# Reviewing an antibody Fv against an Enterococcus faecalis DUF5776 protein

An arginine on a target loop stood out at this site: in the starting design, heavy chain glutamates paired with its charge while side chains from both antibody chains lay against it. The target was a DUF5776 domain-containing protein from Enterococcus faecalis, possibly a single domain of it, and the binder was an antibody Fv.

Target sequence: MQGIEYSSNGYPRLVTPQGYLTARKDIVLAAISNIDKYYTANPGRVVVMKDETFYNNADFTSKGAAVKKNTLVEVQGIEYSSNGYPRLVTRKGYLTARKDIVSAAISNIDNYYTENPVKIVMLVNDRYYTDLEFKTPGSPVKKGTTIRVQGIEYSKNGYPRLKTSQGYITSNKRYVQKVN

Starting design: VH: EVKLHQSGAELVNPGASVKISCKAPGYDSTYEPYEWVKQRPGHGLEWIGEIQLDVSDINYNEKFKDKATFTADTSSNTAYMQLSSLTSDDSAVYYCAKFVDFYWGQGTTVTVSS VL: DIELTQSPSSMYASLGERVTITCKASQDLENDLNWFQQKPGKSPKTLIYHMDFLKDGVPSRFSGSGSGQDYSLIISSLEFEDMGIYYCLQLFDPPFTFGGGTKLELK

In silico complex, binder last:
């Protein structure tokens, strides 16, 4: 919080690193009281963890395009709704900043395939997993094995996984390489 | 047989620079990064960073960003690490390694005279 | 940065004894935890990678186990050539980090 400034009409506004907030006590207090459930600083990129929609405005009164679970979205910034809720600004419109609906991408996400590579080769011996959290090991897989990838799904903490007919494998480019 | 060949030991003056080479003769995989590791008695092992020759991708440990500079000669499959502004704290054994196939170089001892 | 805490820092063991060395991480490593051995004056030698895969040429008495934040290196029957210092190494997230080491000495 950077202080208080006044609009041209004399209404006080809270200055924050994200911009201006209305100083109406009932709006500011309500948004602040549950603000911990939202991203208030630009996370850079987010993964959509539940099927959602983009909106054409920050107040969410005009629906835009749908966005599927497991979609990686670039965030250009944060703007606030008229009643003080943070919104993610994207090229496709406004997206909820709720942490239970979107998740900040891991800081090293570029080390991973985030678009379905369709087919990969294993660069090292590794293993399949039966779950997205990599808690339950499945069958081993040898270096040099070529595997067809069905798609990409994300763990709860935002790690991309390659979905295959035999389970999930790492999407880490250190251990797998797109082929064809 | 040693898979990674490092340049020989260096005895250098404070404030100087040294350049260590690491070469993978024979079998070559340009997708696999070259890793650099520092080892001092009593200070354990520290990852300095890595360079991937194929795409010229360089990642430094922030701790070493102002000390180490990575370069490479892809035609000879050789990675280089230059250490600058040397002090006694830079006296160590330096290893190159590859952490996909898990090979280590023989090490290069750098001794900074006092 | 991911911290790796090895236990014990040193130990004595008899030939033929089962030895267990542990490595605890400050976060989930998704099994990207590796073990190597270093003898005095020598370069490191990798033993185990990706939690439990045995590096080619390493004796089968070495094995790895673990998941999440907790990993172990096991020597089923200690031999004289196994003396040295053992380190864990995480390759899950940069900066890559090492455990503090476990010195294994003959009793």
């Amino acid at each position: 919080m950077q202080g208080i400034e006044y609009s041209s009409n004399g209404y006080p506004r809270l200055v924050t690193p994200q911009g201006y907030l209305t100083a109406r006590k009932d709006i500011v207090l309500a948004a602040i009281s549950n603000i911990d459930k939202y991203y208030t600083a630009n996370p850079g990129r987010v993964v959509v963890m539940k099927d959602e929609t983009f909106y054409n405005n920050a107040d969410f009164t005009s629906k835009g395009a749908a966005v599927k679970k497991n979609t990686l979205v670039e965030v250009q910034g944060i703007e606030y709704s008229s009643n003080g809720y943070p919104r993610l600004v994207t090229r496709k419109g406004y997206l909820t900043a709720r942490k239970d609906i979107v998740s900040a991408a891991i800081s090293n996400i570029d080390n991973y395939y985030t678009e379905n590579p369709v087919k990969i080769v294993m660069l090292v011996n590794d293993r399949y997993y039966t779950d997205l959290e990599f808690k339950t090991p499945g069958s081993p897989v040898k270096k040099g094995t070529t595997i067809r990838v069905q798609g990409i799904e994300y763990s709860k903490n935002g790690y991309p996984r390659l979905k295959t007919s035999q389970g999930y494998i790492t999407s880490n480019k250190r251990y797998v390489q797109k082929v064809n | 047989e040693v898979k990674l060949h490092q340049s020989g030991a260096e005895l250098v003056n404070p404030g100087a620079s040294v350049k260590i080479s690491c070469k993978a003769p024979g079998y070559d995989s340009t997708y696999e990064p070259y890793e650099w590791v520092k080892q001092r008695p009593g200070h354990g092992l520290e990852w300095i960073g890595e360079i991937q020759l194929d795409v010229s991708d360089i990642n430094y440990n922030e701790k070493f960003k102002d000390k180490a500079t990575f370069t490479a000669d892809t035609s000879s499959n050789t990675a280089y690490m230059q250490l600058s502004s040397l002090t006694s704290d830079d006296s160590a054994v330096y290893y190159c390694a590859k952490f996909v196939d898990f090979y280590w170089g023989q090490g290069t001892t750098v001794t900074v005279s006092s | 940065d991911i911290e790796l805490t090895q236990s014990p820092s040193s130990m004595y063991a008899s030939l033929g004894e089962r030895v267990t060395i542990t490595c605890k991480a400050s976060q989930d490593l998704e099994n990207d935890l590796n073990w190597f051995q270093q003898k005095p004056g020598k370069s490191p030698k990798t033993l185990i990678y990706h939690m439990d895969f045995l590096k080619d040429g390493v004796p089968s008495r070495f094995s790895g186990s673990g998941s999440g934040q907790d990993y172990s290196l096991i020597i089923s029957s200690l031999e004289f050539e196994d003396m040295g210092i053992y380190y864990c190494l995480q390759l899950f997230d940069p900066p890559f980090t090492f455990g503090g080491g476990t010195k294994l000495e003959l009793k």

Every structure and binding outcome here was predicted, and none was measured. Binder residues are marked heavy or light, and numbering runs sequentially along each chain rather than by an antibody scheme. Each round changed the template, meaning the best design up to that point.

## Round 1: light asparagine 31 to histidine

With histidine swapped in, the Fv ended up a far weaker predicted binder. Light Asn31, in CDR-L1, had hydrogen-bonded to target Tyr129. The variant could not be placed reliably, so its contacts offered no explanation.

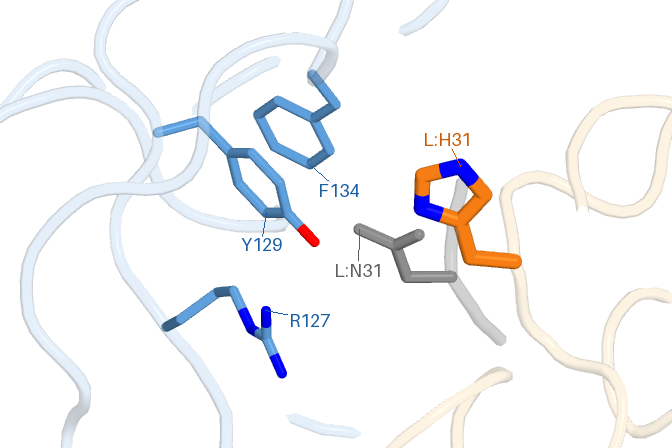
Light asparagine 31 to histidine, with the old side chain gray, the new one orange, and target Arg127, Tyr129 and Phe134 blue. In every panel, a dashed line is a polar contact in that particular model; a bond that most other predictions lack is treated as absent in the text.

## Round 2: light phenylalanine 96 to leucine

Against the template, leucine was predicted to make a much poorer binder. Light Phe96, in CDR-L3, had rested against target Arg174, and no dependable pose emerged without it. Leucine keeps the hydrophobicity but lacks the aromatic face that probably suited the arginine.

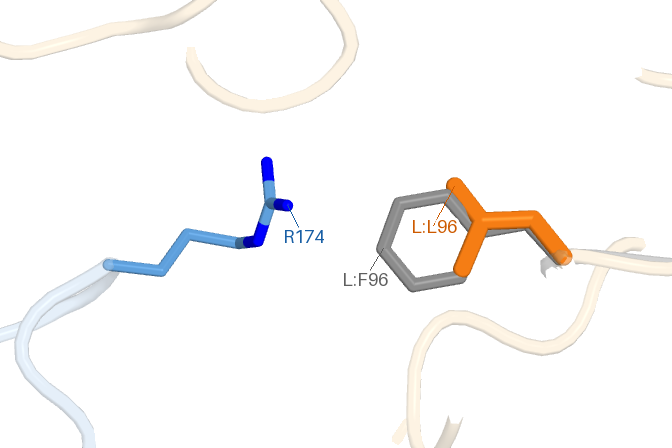
Light phenylalanine 96 to leucine beside target Arg174, with the variant laid onto the template's pose.

## Round 3: heavy tyrosine 31 to lysine, light phenylalanine 92 to asparagine

The model indicated that this pair greatly weakened the interface. Heavy Tyr31, in CDR-H1, had covered target Leu123, and light Phe92, in CDR-L3, had met target Tyr159. Trading rings for charged or polar groups may have cost nonpolar packing, but the pose was uncertain and neither change was isolated.

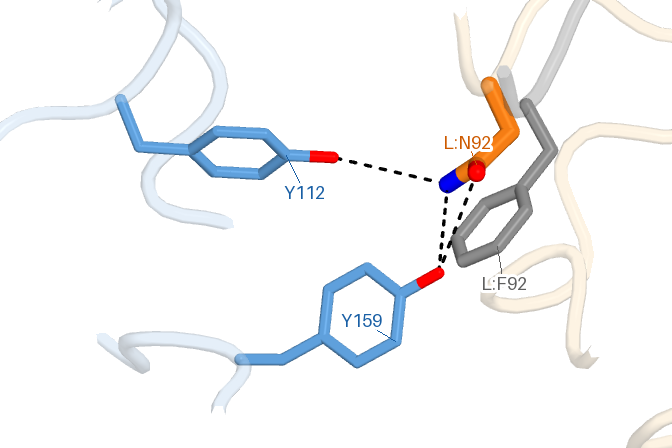
Light phenylalanine 92 to asparagine near target Tyr112 and Tyr159.

## Round 4: heavy tyrosine 31 to leucine, light tyrosine 49 to phenylalanine

Swapping in both left a far weaker binder in the prediction. Heavy Tyr31 had touched target Leu123, while light Tyr49, a framework residue, had lain against target Val124 and Asn125 and hydrogen-bonded to the latter. Phenylalanine lacks the hydroxyl for such a bond, though either change could explain why no clear pose formed.

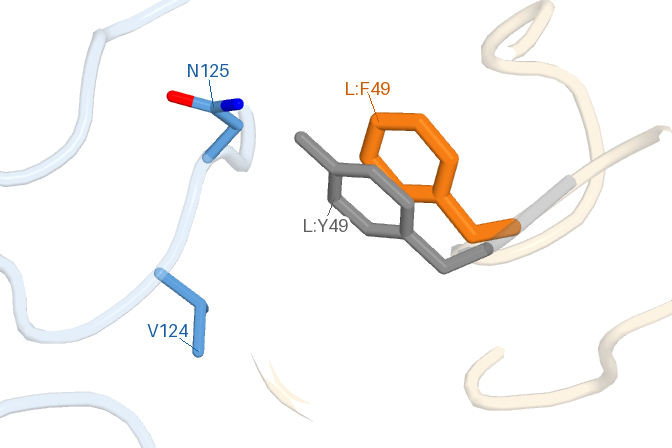
Light tyrosine 49 to phenylalanine near target Val124 and Asn125.

## Round 5: light phenylalanine 53 to serine

Relative to the template, serine was expected to give a much poorer binder. Light Phe53, in CDR-L2, had spanned target Asn125, Asp126 and Arg127. The variant had no trustworthy placement, and serine was probably too small to cover that stretch.

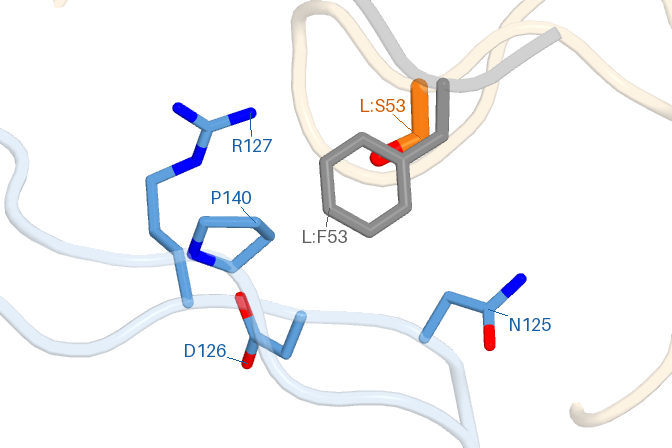
Light phenylalanine 53 to serine with target Asn125, Asp126, Arg127 and Pro140.

## Round 6: light aspartate 32 to arginine, light aspartate 93 to glutamate

In the model, these changes strengthened the interface. Light Asp32, in CDR-L1, had packed against and hydrogen-bonded to target Tyr175. Arginine gave up that bond, kept the packing and formed a salt bridge with target Asp126. In CDR-L3, light Asp93 had hydrogen-bonded to target Asn108, whereas glutamate only grazed target Asn108 and Tyr159.

Elsewhere, heavy Phe102 settled against target Val124, light Leu91 gained a backbone hydrogen bond with target Tyr175, and heavy Val100 left target Leu123. Replacing a negative charge with a positive one near target Asp126 seemed the likeliest benefit, although neither change was tested alone. Both entered the template.

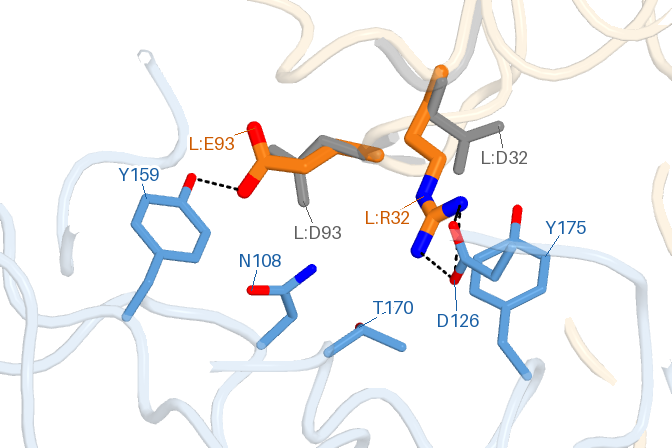
Light aspartate 32 to arginine and light aspartate 93 to glutamate among target Asn108, Asp126, Tyr159 and Tyr175.

## Round 7: light phenylalanine 96 to glutamine

Once glutamine went in, predicted binding was far weaker. The ring that had met target Arg174 was gone, and no reliable pose remained. A polar replacement had now failed like the aliphatic one, supporting a role for the aromatic face.

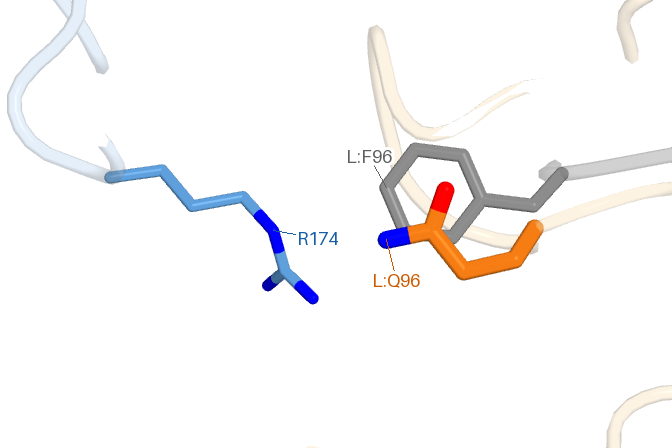
Light phenylalanine 96 to glutamine beside target Arg174.

## Round 8: light aspartate 52 to tyrosine, light phenylalanine 92 to tyrosine

Against the template, the tyrosines were predicted to make a poorer binder. Light Asp52, in CDR-L2, had formed a salt bridge with target Arg127, which tyrosine exchanged for packing against target Arg127, Tyr129 and Pro137. Light Tyr92 retained the contact with target Tyr159 and added hydrogen bonds to target Asn108 and Tyr112.

Light Asp28 also engaged target Tyr159, and light Glu30 bonded to target Tyr112. However, heavy Phe102 lost target Val124, and target Arg127 lost its backbone hydrogen bond with light His50 and its packing with light Phe53. The losses around that arginine may have outweighed all the gains.

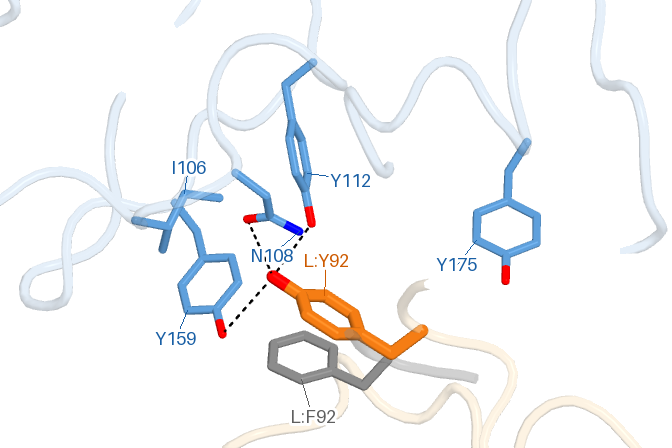
Light phenylalanine 92 to tyrosine near target Asn108, Tyr112 and Tyr159.

## Round 9: light phenylalanine 53 to tryptophan

The model had tryptophan severely weakening the interface. Light Phe53 had fitted along target Asn125 to Arg127, but the larger ring yielded no credible pose. Taken with serine, this suggested that size and shape mattered, and that being aromatic was not enough.

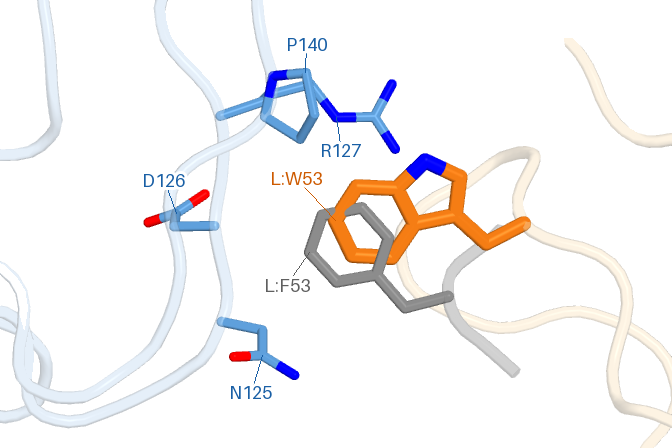
Light phenylalanine 53 to tryptophan with target Asn125, Asp126, Arg127 and Pro140.

## Round 10: heavy glutamate 35 to glutamine, light phenylalanine 53 to lysine

With both swapped in, the Fv came out a much weaker predicted binder. Glutamine removed the charge with which heavy Glu35, in CDR-H1, had bridged to target Arg174, and lysine removed the ring lying over target Asn125 to Arg127. The pose was unresolved, and either loss might have sufficed.

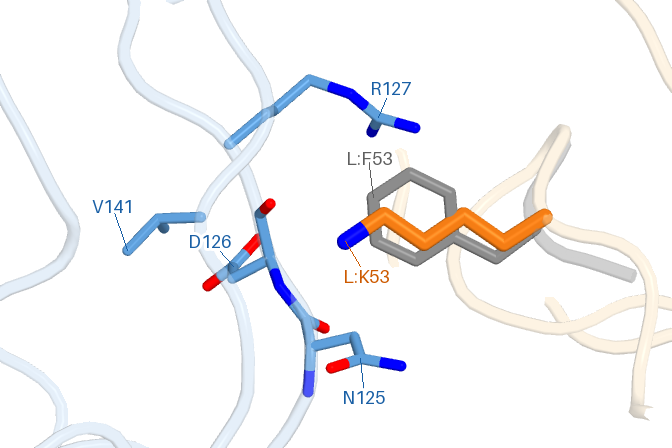
Light phenylalanine 53 to lysine near target Asn125, Asp126 and Arg127, with the variant laid onto the template's pose.

## Round 11: light tyrosine 49 to phenylalanine, light phenylalanine 96 to tyrosine

Compared with the template, this pair was computed to bind far more poorly. One change took a hydroxyl from the residue bonded to target Asn125, and the other added one to the ring against target Arg174. No firm pose resulted. Light Phe49 had now appeared in two failures, making it suspect, but it was never isolated.

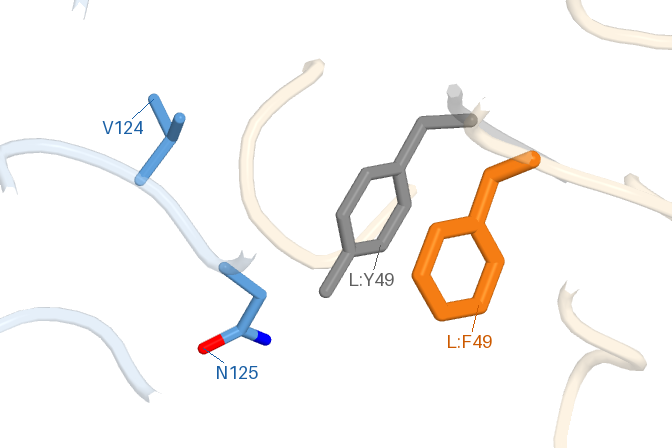
Light tyrosine 49 to phenylalanine beside target Val124 and Asn125.

## Round 12: heavy glutamate 50 to tyrosine, light phenylalanine 53 to valine

According to the model, these changes sharply weakened the interface. Heavy Glu50, in CDR-H2, had made a salt bridge to target Arg174 that neutral tyrosine could not reproduce. Valine offered less surface than light Phe53 had laid over target Asn125 to Arg127. The variant could not be positioned with confidence, and the two effects stayed entangled.

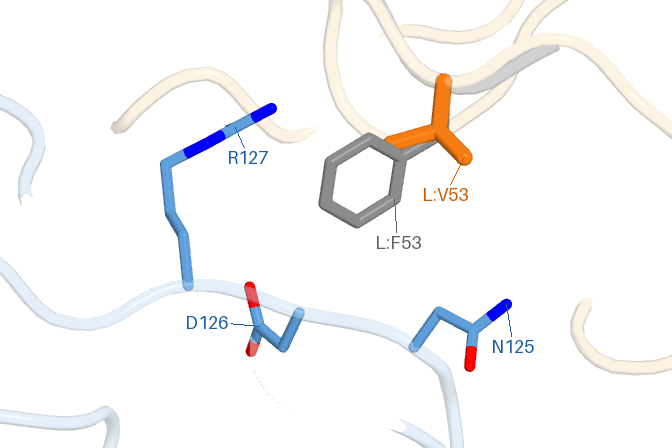
Light phenylalanine 53 to valine near target Asn125, Asp126 and Arg127, with the variant laid onto the template's pose.

## Round 13: light arginine 32 to lysine, light aspartate 52 to phenylalanine

Putting in both produced a far weaker predicted binder. Light Arg32 had paired with target Asp126 and leaned on target Tyr175, while light Asp52 had paired with target Arg127. Lysine keeps the charge but not arginine's flat head group, and phenylalanine cannot form a salt bridge. With no usable pose the cause stayed open, though both variants lacking light Asp52 had fared worse.

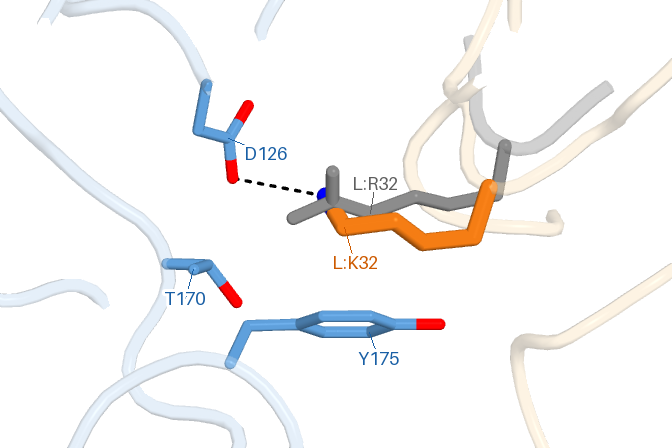
Light arginine 32 to lysine with target Asp126, Thr170 and Tyr175.

## Round 14: light asparagine 31 to histidine

Against the current template, histidine was predicted to make a better binder. It preserved the hydrogen bond that light Asn31 had made to target Tyr129 and added packing against target Tyr129 and Pro137, although light Leu91 lost its backbone bond with target Tyr175.

The same change had failed badly in round 1, before light Arg32 and Glu93 were present. That pair perhaps steadied the interface enough for the ring to be useful. Light His31 joined the template.

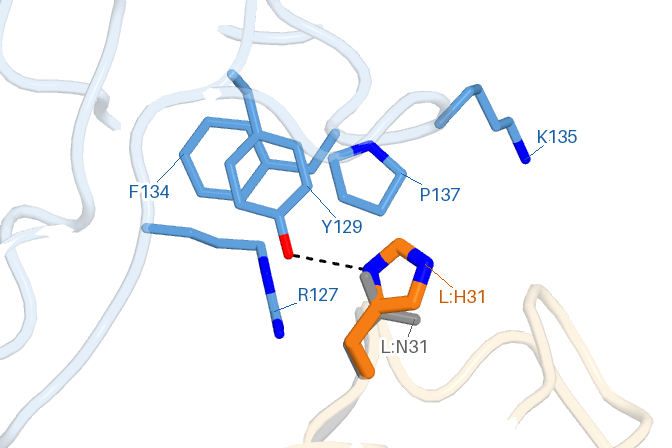
Light asparagine 31 to histidine among target Arg127, Tyr129, Phe134, Lys135 and Pro137.

## Round 15: light leucine 91 to proline

The model showed proline leaving the interface about as strong as before. Both side chains at this CDR-L3 position only brushed target Tyr175, so there was probably little to gain or lose. The template kept leucine.

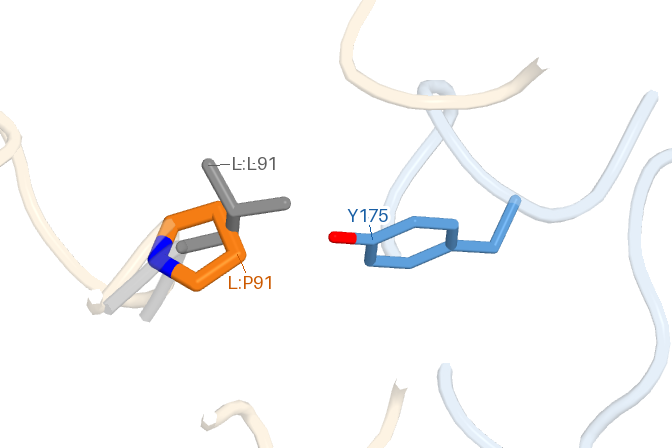
Light leucine 91 to proline beside target Tyr175.

## Round 16: heavy aspartate 54 to serine

With serine swapped in, the Fv was predicted to bind much like the template. Neither residue at this CDR-H2 position made lasting contact with the target, consistent with the neutral result. Aspartate was retained.

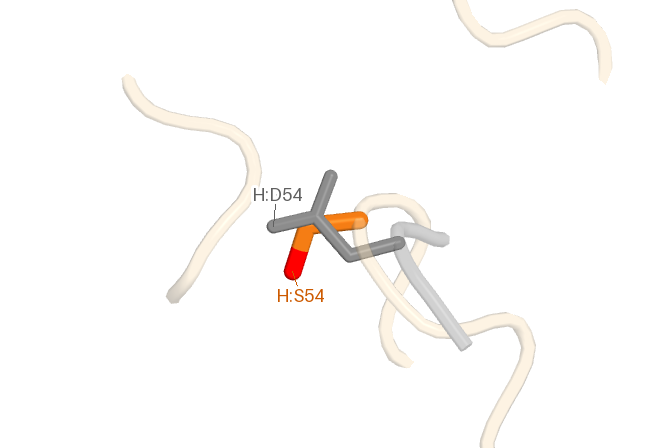
Heavy aspartate 54 to serine, with no target residue near enough to draw.

## Round 17: heavy valine 100 to tryptophan

Set against the template, tryptophan was expected to give a poorer binder. Heavy Val100, in CDR-H3, had packed against target Val124 and Arg174, and tryptophan kept both while reaching target Tyr175. Heavy Glu32 gained a salt bridge to target Lys143, and light His50 engaged target Asp126.

In exchange, the salt bridges from heavy Glu35 to target Arg174 and from light Asp28 to target Lys135 disappeared, as did the packing of heavy Phe102 against target Val124. The bulky ring may have displaced more useful contacts than it supplied.

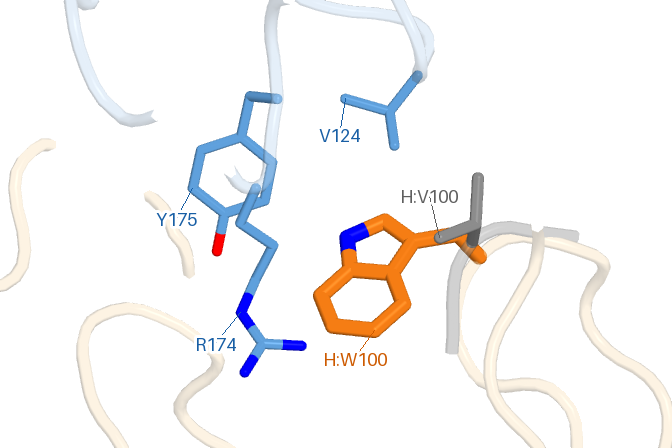
Heavy valine 100 to tryptophan near target Val124, Arg174 and Tyr175, with the template laid onto the new pose.

## The resulting design

The best design was the round 14 template, predicted to bind far better than the start. It carried three light chain changes: asparagine 31 to histidine, aspartate 32 to arginine and aspartate 93 to glutamate.

Final design: VH: EVKLHQSGAELVNPGASVKISCKAPGYDSTYEPYEWVKQRPGHGLEWIGEIQLDVSDINYNEKFKDKATFTADTSSNTAYMQLSSLTSDDSAVYYCAKFVDFYWGQGTTVTVSS VL: DIELTQSPSSMYASLGERVTITCKASQDLEHRLNWFQQKPGKSPKTLIYHMDFLKDGVPSRFSGSGSGQDYSLIISSLEFEDMGIYYCLQLFEPPFTFGGGTKLELK

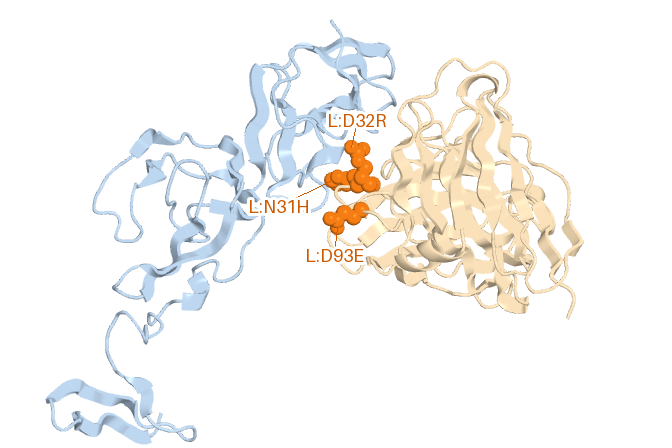
The whole final complex, with the target pale blue, the binder pale orange and the side chains that differ from the start as orange spheres.

## What this target wanted from a binder

The predictions favored surrounding target Arg174 with acids at heavy 35 and 50, a compact hydrophobic residue at heavy 100 and phenylalanine at light 96. Along target Asn125 to Arg127, they favored tyrosine at light 49, phenylalanine at light 53 and complementary charges, with light Arg32 facing target Asp126 and light Asp52 facing target Arg127. Histidine at light 31 suited target Tyr129 and Pro137, but only once light Arg32 and Glu93 were in place. Rings at heavy 31 and light 92 covered target Leu123 and Tyr159, respectively.

The clearest things to avoid, each shown by single changes, were replacing light Phe53 or Phe96 and putting a bulky ring at heavy 100. The case for keeping the charged residues, light Tyr49, light Phe92 and heavy Tyr31 was less certain because it rested on paired changes. Light 91 and heavy 54 each tolerated the one replacement tried. Overall, predicted binding improved when new contacts left the existing salt bridges standing, and fell when extra packing came at their expense.